Q: The target is a DNA/RNA non-specific endonuclease from Bacillaceae: MSYTTIFVPEYFTIPFSLPFKFFSTFTNDHYGRIAKIEASDLKYGEIKRNQYAQSNSGNPDRLLDDDGGHLIATIFKGSGDIDNLVPMNGNLNKGEWKKLENAWADALQNGDQVKVKITPNYKADSLRPETFDIKYKIGEDEWEIRRFDNVYGGKK

The starting minibinder is: MKTIHMLRASESELKAAFGDDPEKIGAAMGVVILEGLENDPALAAEAARLGIEAAKELATSDEASFRLGKASVTIRRSKSDDETDVVIKITIEE

The predicted pose of the binder on its target:
Amino acid sequence: MSYTTIFVPEYFTIPFSLPFKFFSTFTNDHYGRIAKIEASDLKYGEIKRNQYAQSNSGNPDRLLDDDGGHLIATIFKGSGDIDNLVPMNGNLNKGEWKKLENAWADALQNGDQVKVKITPNYKADSLRPETFDIKYKIGEDEWEIRRFDNVYGGKK
Amino acid sequence: MKTIHMLRASESELKAAFGDDPEKIGAAMGVVILEGLENDPALAAEAARLGIEAAKELATSDEASFRLGKASVTIRRSKSDDETDVVIKITIEE
Repeated sequence: MSYTTIFVPEYFTIPFSLPFKFFSTFTNDHYGRIAKIEASDLKYGEIKRNQYAQSNSGNPDRLLDDDGGHLIATIFKGSGDIDNLVPMNGNLNKGEWKKLENAWADALQNGDQVKVKITPNYKADSLRPETFDIKYKIGEDEWEIRRFDNVYGGKK
Repeated sequence: MKTIHMLRASESELKAAFGDDPEKIGAAMGVVILEGLENDPALAAEAARLGIEAAKELATSDEASFRLGKASVTIRRSKSDDETDVVIKITIEE
């Protein structure tokens, strides 16, 4: 049984595997807060940051020692826009969070695929996450789970 | 509530698959945009047409935008330190 494409011309067939790959899905909640971001095929490659967006993420609930943290870092082609930014404790961001990103960068440089799912969790109507749930998969390894509190050192 | 789907292909991948043919590239974009809209068959012909129009527009511009069903679609070039990608951003507000 043959199948024709749903699009004209009749002789054009869409390849089984299209070049476009699903990079990420972002959803927000009813307060406009980032509820989830998924990156199914991280890529290594630095894109430009948006300093205005970083400075304004999470206002007015941003704390003095917070960075505008990228959920998916720009070295993985993560968006520099507000849709990928949350207030994140600066020590966590530069410490334990960065260690995890470095592990992903190393895996990509070794030729492994990396998949990441990040869920920021909030209390009440605050725009500042209280915790982060992170799931990731490197190559054919089992899924890994990490949890961070949004505080100095990543753990209360 | 807002959902954003981001799809990406490098210009080198697109050239390898389709050459410089904007009708093939545009049809492929229409297919993946439709997949981002849950393959609604009512949108299939429009997705293909708008994808082809966008691919042709990208020959002279860095961005093309349109609406399809409930979504706003933006297609743009994104440069990184290693290559230029075509990025499709599908924004659905509910």

A: All structures and effects of swaps described here are computed predictions, not measurements.

Q: What does I52V do? The binder's Ile52, in its third helix, has no steady contact with the target.

A: Predicted binding is essentially unchanged. Valine makes no steady contact either, so the missing carbon probably matters little. The starting sequence remains the working design.

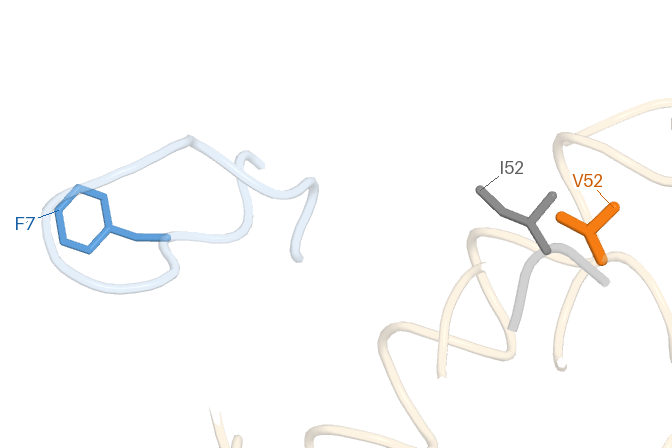
I52V near the target's Phe7, with the old side chain gray, the new one orange and target residues blue. In every panel, a dashed line is a polar contact in that particular model; only those that persist from model to model count as bonds in the text.

Q: And A9M? Ala9, on the binder's first strand, rests against the target's Pro19 and Phe20.

A: The modelled interaction gets weaker, and alanine stays. Methionine touches only Phe20, the binder's Leu14 and Ala17 leave Pro19, and its Arg8 loses a backbone hydrogen bond to the target's Lys21. The longer side chain may wedge the surfaces apart.

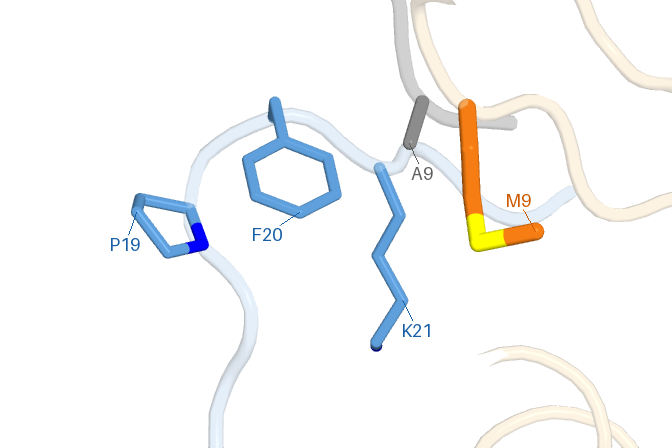
A9M with the target's Pro19, Phe20 and Lys21.

Q: What about A27I, in the binder's second helix, where alanine touches the target's Phe12?

A: Predicted binding holds steady, so the swap is not kept. Isoleucine meets the same ring, and its extra bulk apparently adds little.

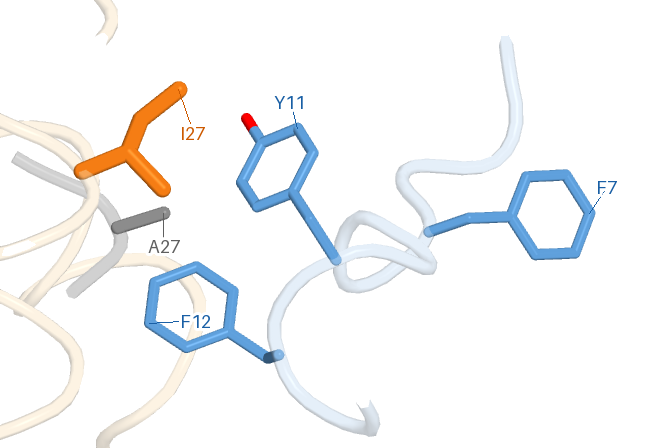
A27I with the target's Phe7, Tyr11 and Phe12.

Q: Met6, on the binder's first strand, forms backbone hydrogen bonds with the target's Phe23 and Ser24. What does M6F do?

A: It is predicted to stabilize the complex and enters the working design. Phenylalanine keeps those bonds and reaches the target's Phe26, Ser79 and Asp83, while the binder's Ile4 gives up its side-chain contacts with Phe26 and Asp83. A broad, rigid ring probably fills this aromatic patch better than flexible methionine.

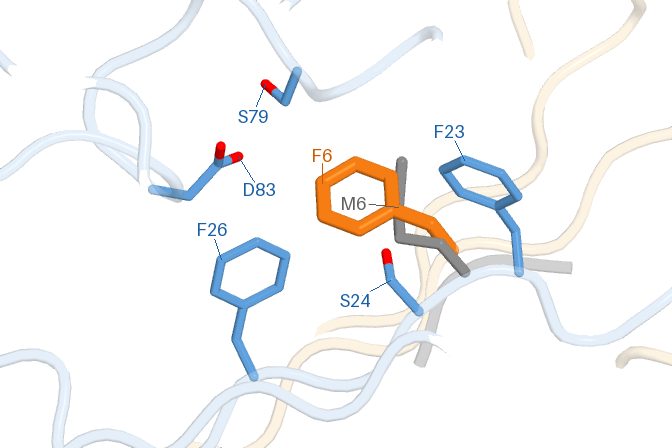
M6F with the target's Phe23, Ser24, Phe26, Ser79 and Asp83.

Q: How does F6L fare, replacing the ring that meets the target's Phe26, Ser79 and Asp83?

A: Predicted binding is weaker, so phenylalanine stays. Leucine retains the backbone bonds and Phe26 but loses Ser79 and Asp83. The binder's Ile4 regains its earlier contacts, yet hydrophobicity without the ring's shape seems insufficient.

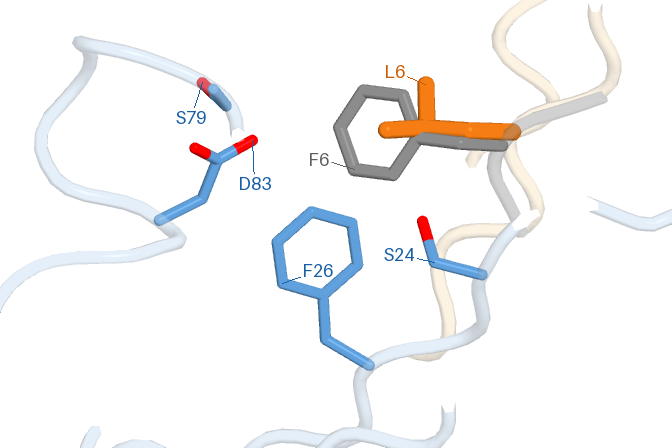
F6L with the target's Ser24, Phe26, Ser79 and Asp83.

Q: And T3E? Thr3, on the same binder strand, only grazes the target's Thr25, Phe26 and Thr27.

A: This is predicted to destabilize the complex and is dropped. Glutamate finds no steady partner, the binder shifts, and its Leu7 and Glu35 lose the target's Lys21 and Phe22, respectively. Threonine generally favors strands more than glutamate does, which could matter, but the contacts leave the cause unclear.

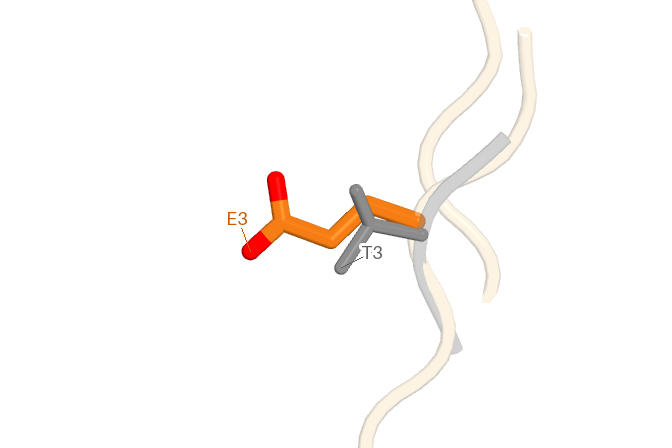
T3E, with the old binder laid onto the new pose and no target residue close enough to draw.

Q: The binder's Arg8 pairs with the backbone of the target's Lys21, touches Phe23 and Lys77, and hydrogen-bonds to the Lys77 backbone. What happens with R8K?

A: The modelled interaction weakens, and arginine is retained. Lysine keeps Lys21 and Phe23 but loses Lys77. Since the charge is the same, arginine's reach and branched hydrogen-bonding tip are the likely difference.

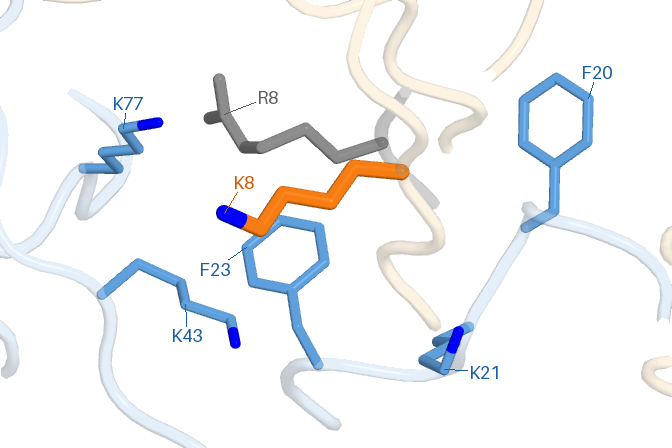
R8K with the target's Phe20, Lys21, Phe23, Lys43 and Lys77.

Q: What about R8E/L14A? This replaces the same arginine along with Leu14, which sits in the binder's first helix against the target's Pro19 and Phe20.

A: Predicted binding is much weaker, and neither swap is kept. The binder's placement is too uncertain to describe new contacts. Losing arginine's hydrogen bonding, leucine's nonpolar surface or both could be responsible.

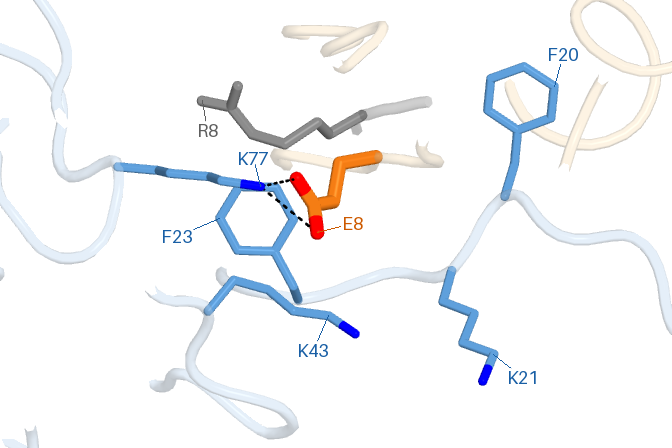
R8E with the target's Phe20, Lys21, Phe23, Lys43 and Lys77.

Q: And K2R/E23V? The binder's Lys2 lies against the target's Asn28 and pairs with its backbone, while Glu23, in the binder's second helix, has no steady target contact.

A: The modelled interaction gets stronger, and both swaps join the working design. Arg2 keeps just the backbone pairing, and Val23 has no steady partner. The contacts don't explain the gain, and neither swap can be credited alone.

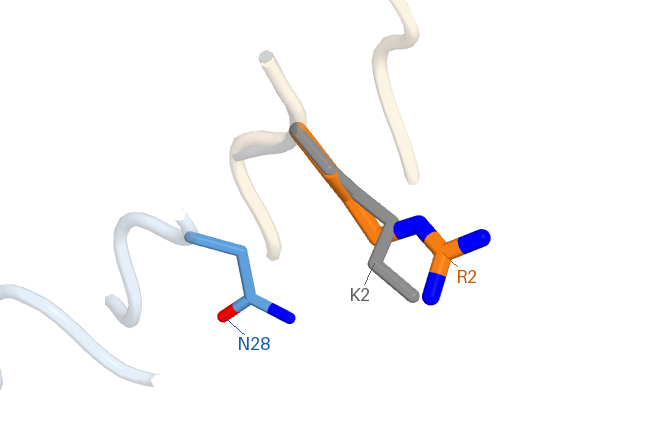
K2R with the target's Asn28.

Q: What does F6A do? The binder's ring currently touches the target's Phe26 and Asp83.

A: It is predicted to destabilize the complex greatly, so Phe6 stays. Alanine preserves only the backbone bonds, and the binder's Arg8 also loses the target's Phe23. Strand pairing apparently needs the support of a large side chain here.

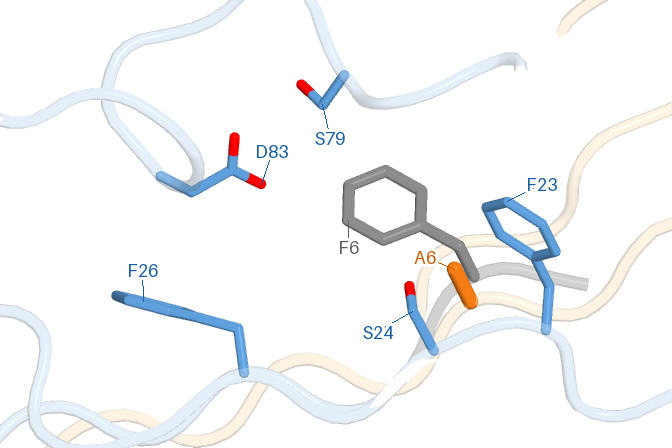
F6A with the target's Phe23, Ser24, Phe26, Ser79 and Asp83.

Q: And I4T, where the binder's isoleucine pairs with the backbone of the target's Phe26?

A: Predicted binding is about the same, leaving the working design as it is. Threonine keeps the pairing, and the binder's Met1 gains a hydrogen bond with the target's His30. Both side chains branch near the backbone and suit strands, which may be enough.

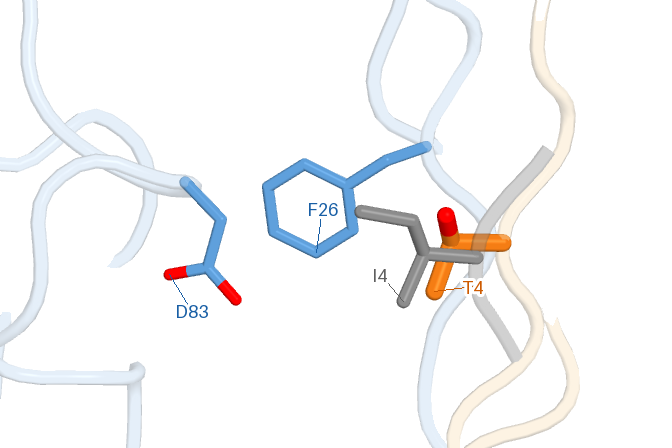
I4T with the target's Phe26 and Asp83.

Q: Leu7, on the binder's first strand, contacts the target's Lys21 and Phe22. What about L7A?

A: Predicted binding is much stronger, and Ala7 enters the working design. Alanine touches only Phe22, but its neighbors adjust. The binder's Phe6 gains the target's Phe23, while Arg8 leaves the target's Lys77 to lie against Lys43 and hydrogen-bond to the Asp41 backbone. Removing bulk may let the strand settle more snugly.

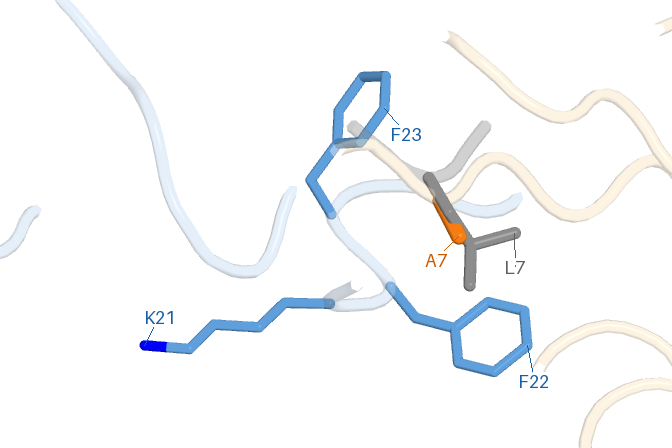
L7A with the target's Lys21, Phe22 and Phe23.

Q: How about V32Y? Val32, in the binder's second helix, sits against the target's Phe20 and Phe22.

A: The modelled interaction gets far weaker, and valine stays. Tyrosine adds the target's Leu18 and a hydrogen bond to the Phe20 backbone, but the binder's Ala28, Val31 and Ile90 lose Phe20, Leu18 and Phe22, respectively. The large ring probably crowds out its neighbors.

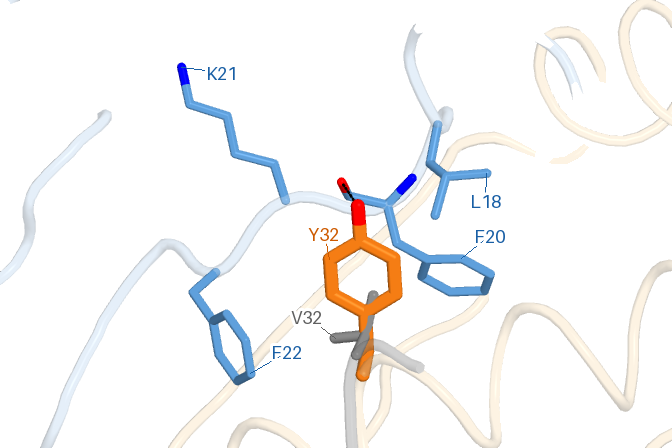
V32Y with the target's Leu18, Phe20, Lys21 and Phe22.

Q: And G36I? Gly36, a turn further along that binder helix, just brushes the target's Phe22.

A: Predicted binding is far weaker, so glycine remains. Isoleucine reaches the target's Phe23, but the binder's Arg8 returns from Asp41 and Lys43 to Lys77, and its Ala28 loses Phe20. The added bulk seems to undo the fit reached with Ala7.

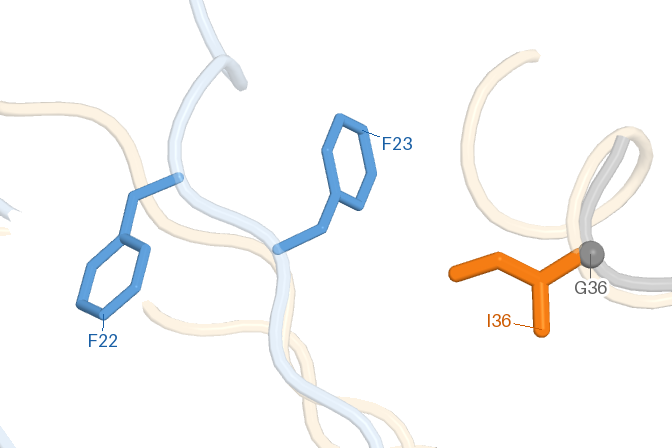
G36I with the target's Phe22 and Phe23.

Q: What does V31H/L34D do in the same helix? The binder's Val31 touches the target's Leu18, while its Leu34 has no steady partner.

A: The modelled interaction hardly changes, and the pair is not adopted. His31 still meets Leu18, and Asp34 makes no steady contact. These positions probably lie near the rim, where polar groups can face water.

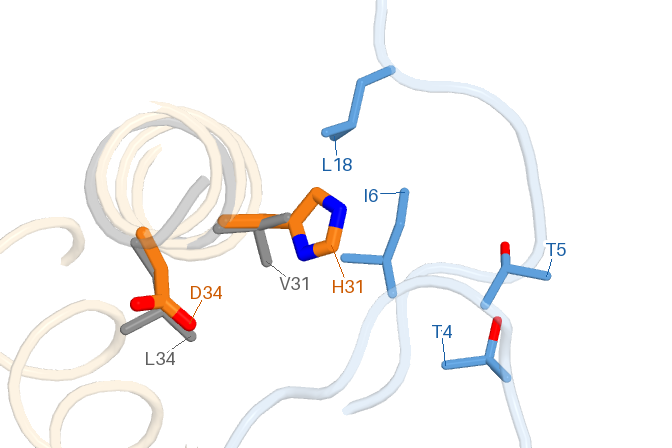
V31H/L34D with the target's Thr4, Thr5, Ile6 and Leu18.

Q: And F6D/D81Q? The binder's Phe6 touches the target's Phe23 and Phe26, while its loop residue Asp81 lies against Gly45 and Glu46, hydrogen-bonding to the Glu46 backbone.

A: The pair is predicted to destabilize the complex severely and is discarded. Asp6 loses Phe26, Gln81 only skims its former partners, and the binder's Asp82 loses its salt bridge to the target's Lys77. A small charged group likely suits the aromatic patch poorly, though the loop swap may share the blame.

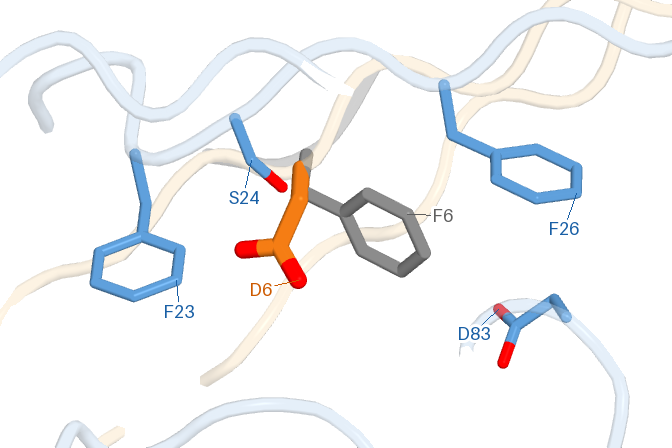
F6D with the target's Phe23, Ser24, Phe26 and Asp83.

Q: What about R8M/V32I? The binder's Arg8 now reaches the target's Phe23, Lys43 and Asp41 backbone, and its Val32 meets Phe20 and Phe22.

A: Predicted binding is weaker, so neither swap is kept. Ile32 holds the same partners. Met8 keeps Phe23 but trades Asp41 and Lys43 for the target's Lys77, and the binder's Asp81 and Asp82 lose Glu46 and Lys77, respectively. Losing arginine's polar tip is a plausible cause, but crowding by isoleucine cannot be excluded.

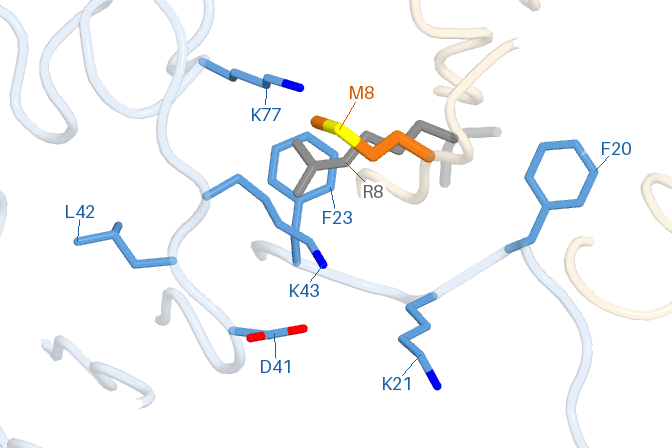
R8M with the target's Phe20, Lys21, Phe23, Asp41, Leu42, Lys43 and Lys77.

Q: Which design is best overall?

A: The one carrying K2R/M6F/L7A/E23V. Its predicted binding is much stronger than the starting design's, and its interface is modelled with confidence: MRTIHFARASESELKAAFGDDPVKIGAAMGVVILEGLENDPALAAEAARLGIEAAKELATSDEASFRLGKASVTIRRSKSDDETDVVIKITIEE

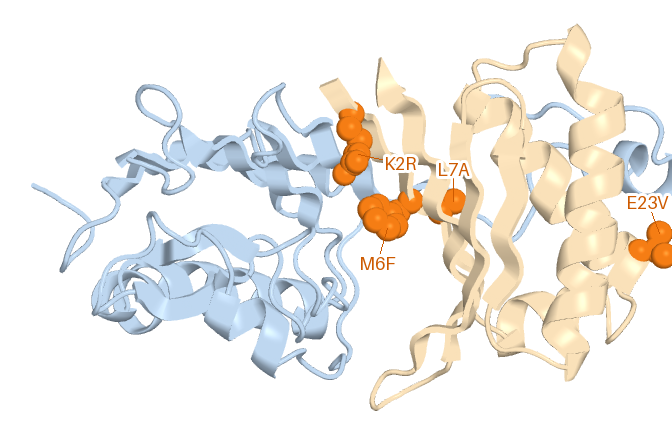
The final complex, with the target pale blue, the binder pale orange and side chains that differ from the start as orange spheres.

Q: What does this target want from a binder?

A: The predictions favor a strand that pairs, through binder positions 2, 4, 6 and 8, with the target's backbone from Lys21 to Asn28. Along it they favor phenylalanine at 6 against the target's Phe23 and Phe26, alanine at 7 and 9, and arginine at 8 for long-reaching hydrogen bonds.

Nonpolar binder residues, including Leu14 and Val32, cover the target's Pro19, Phe20 and Phe22. The binder's acidic loop also contributes contacts, with Asp81 meeting the target's Glu46 backbone and Asp82 its Lys77, although their individual value is untested.

Binder positions 4, 27, 31, 34 and 52 tolerate the swaps tried. The predictions argue against glutamate at 3, giving up the ring at 6 or the arginine at 8, and placing bulky side chains at 7, 9, 32 or 36, where an extra contact can come at the expense of the surrounding fit.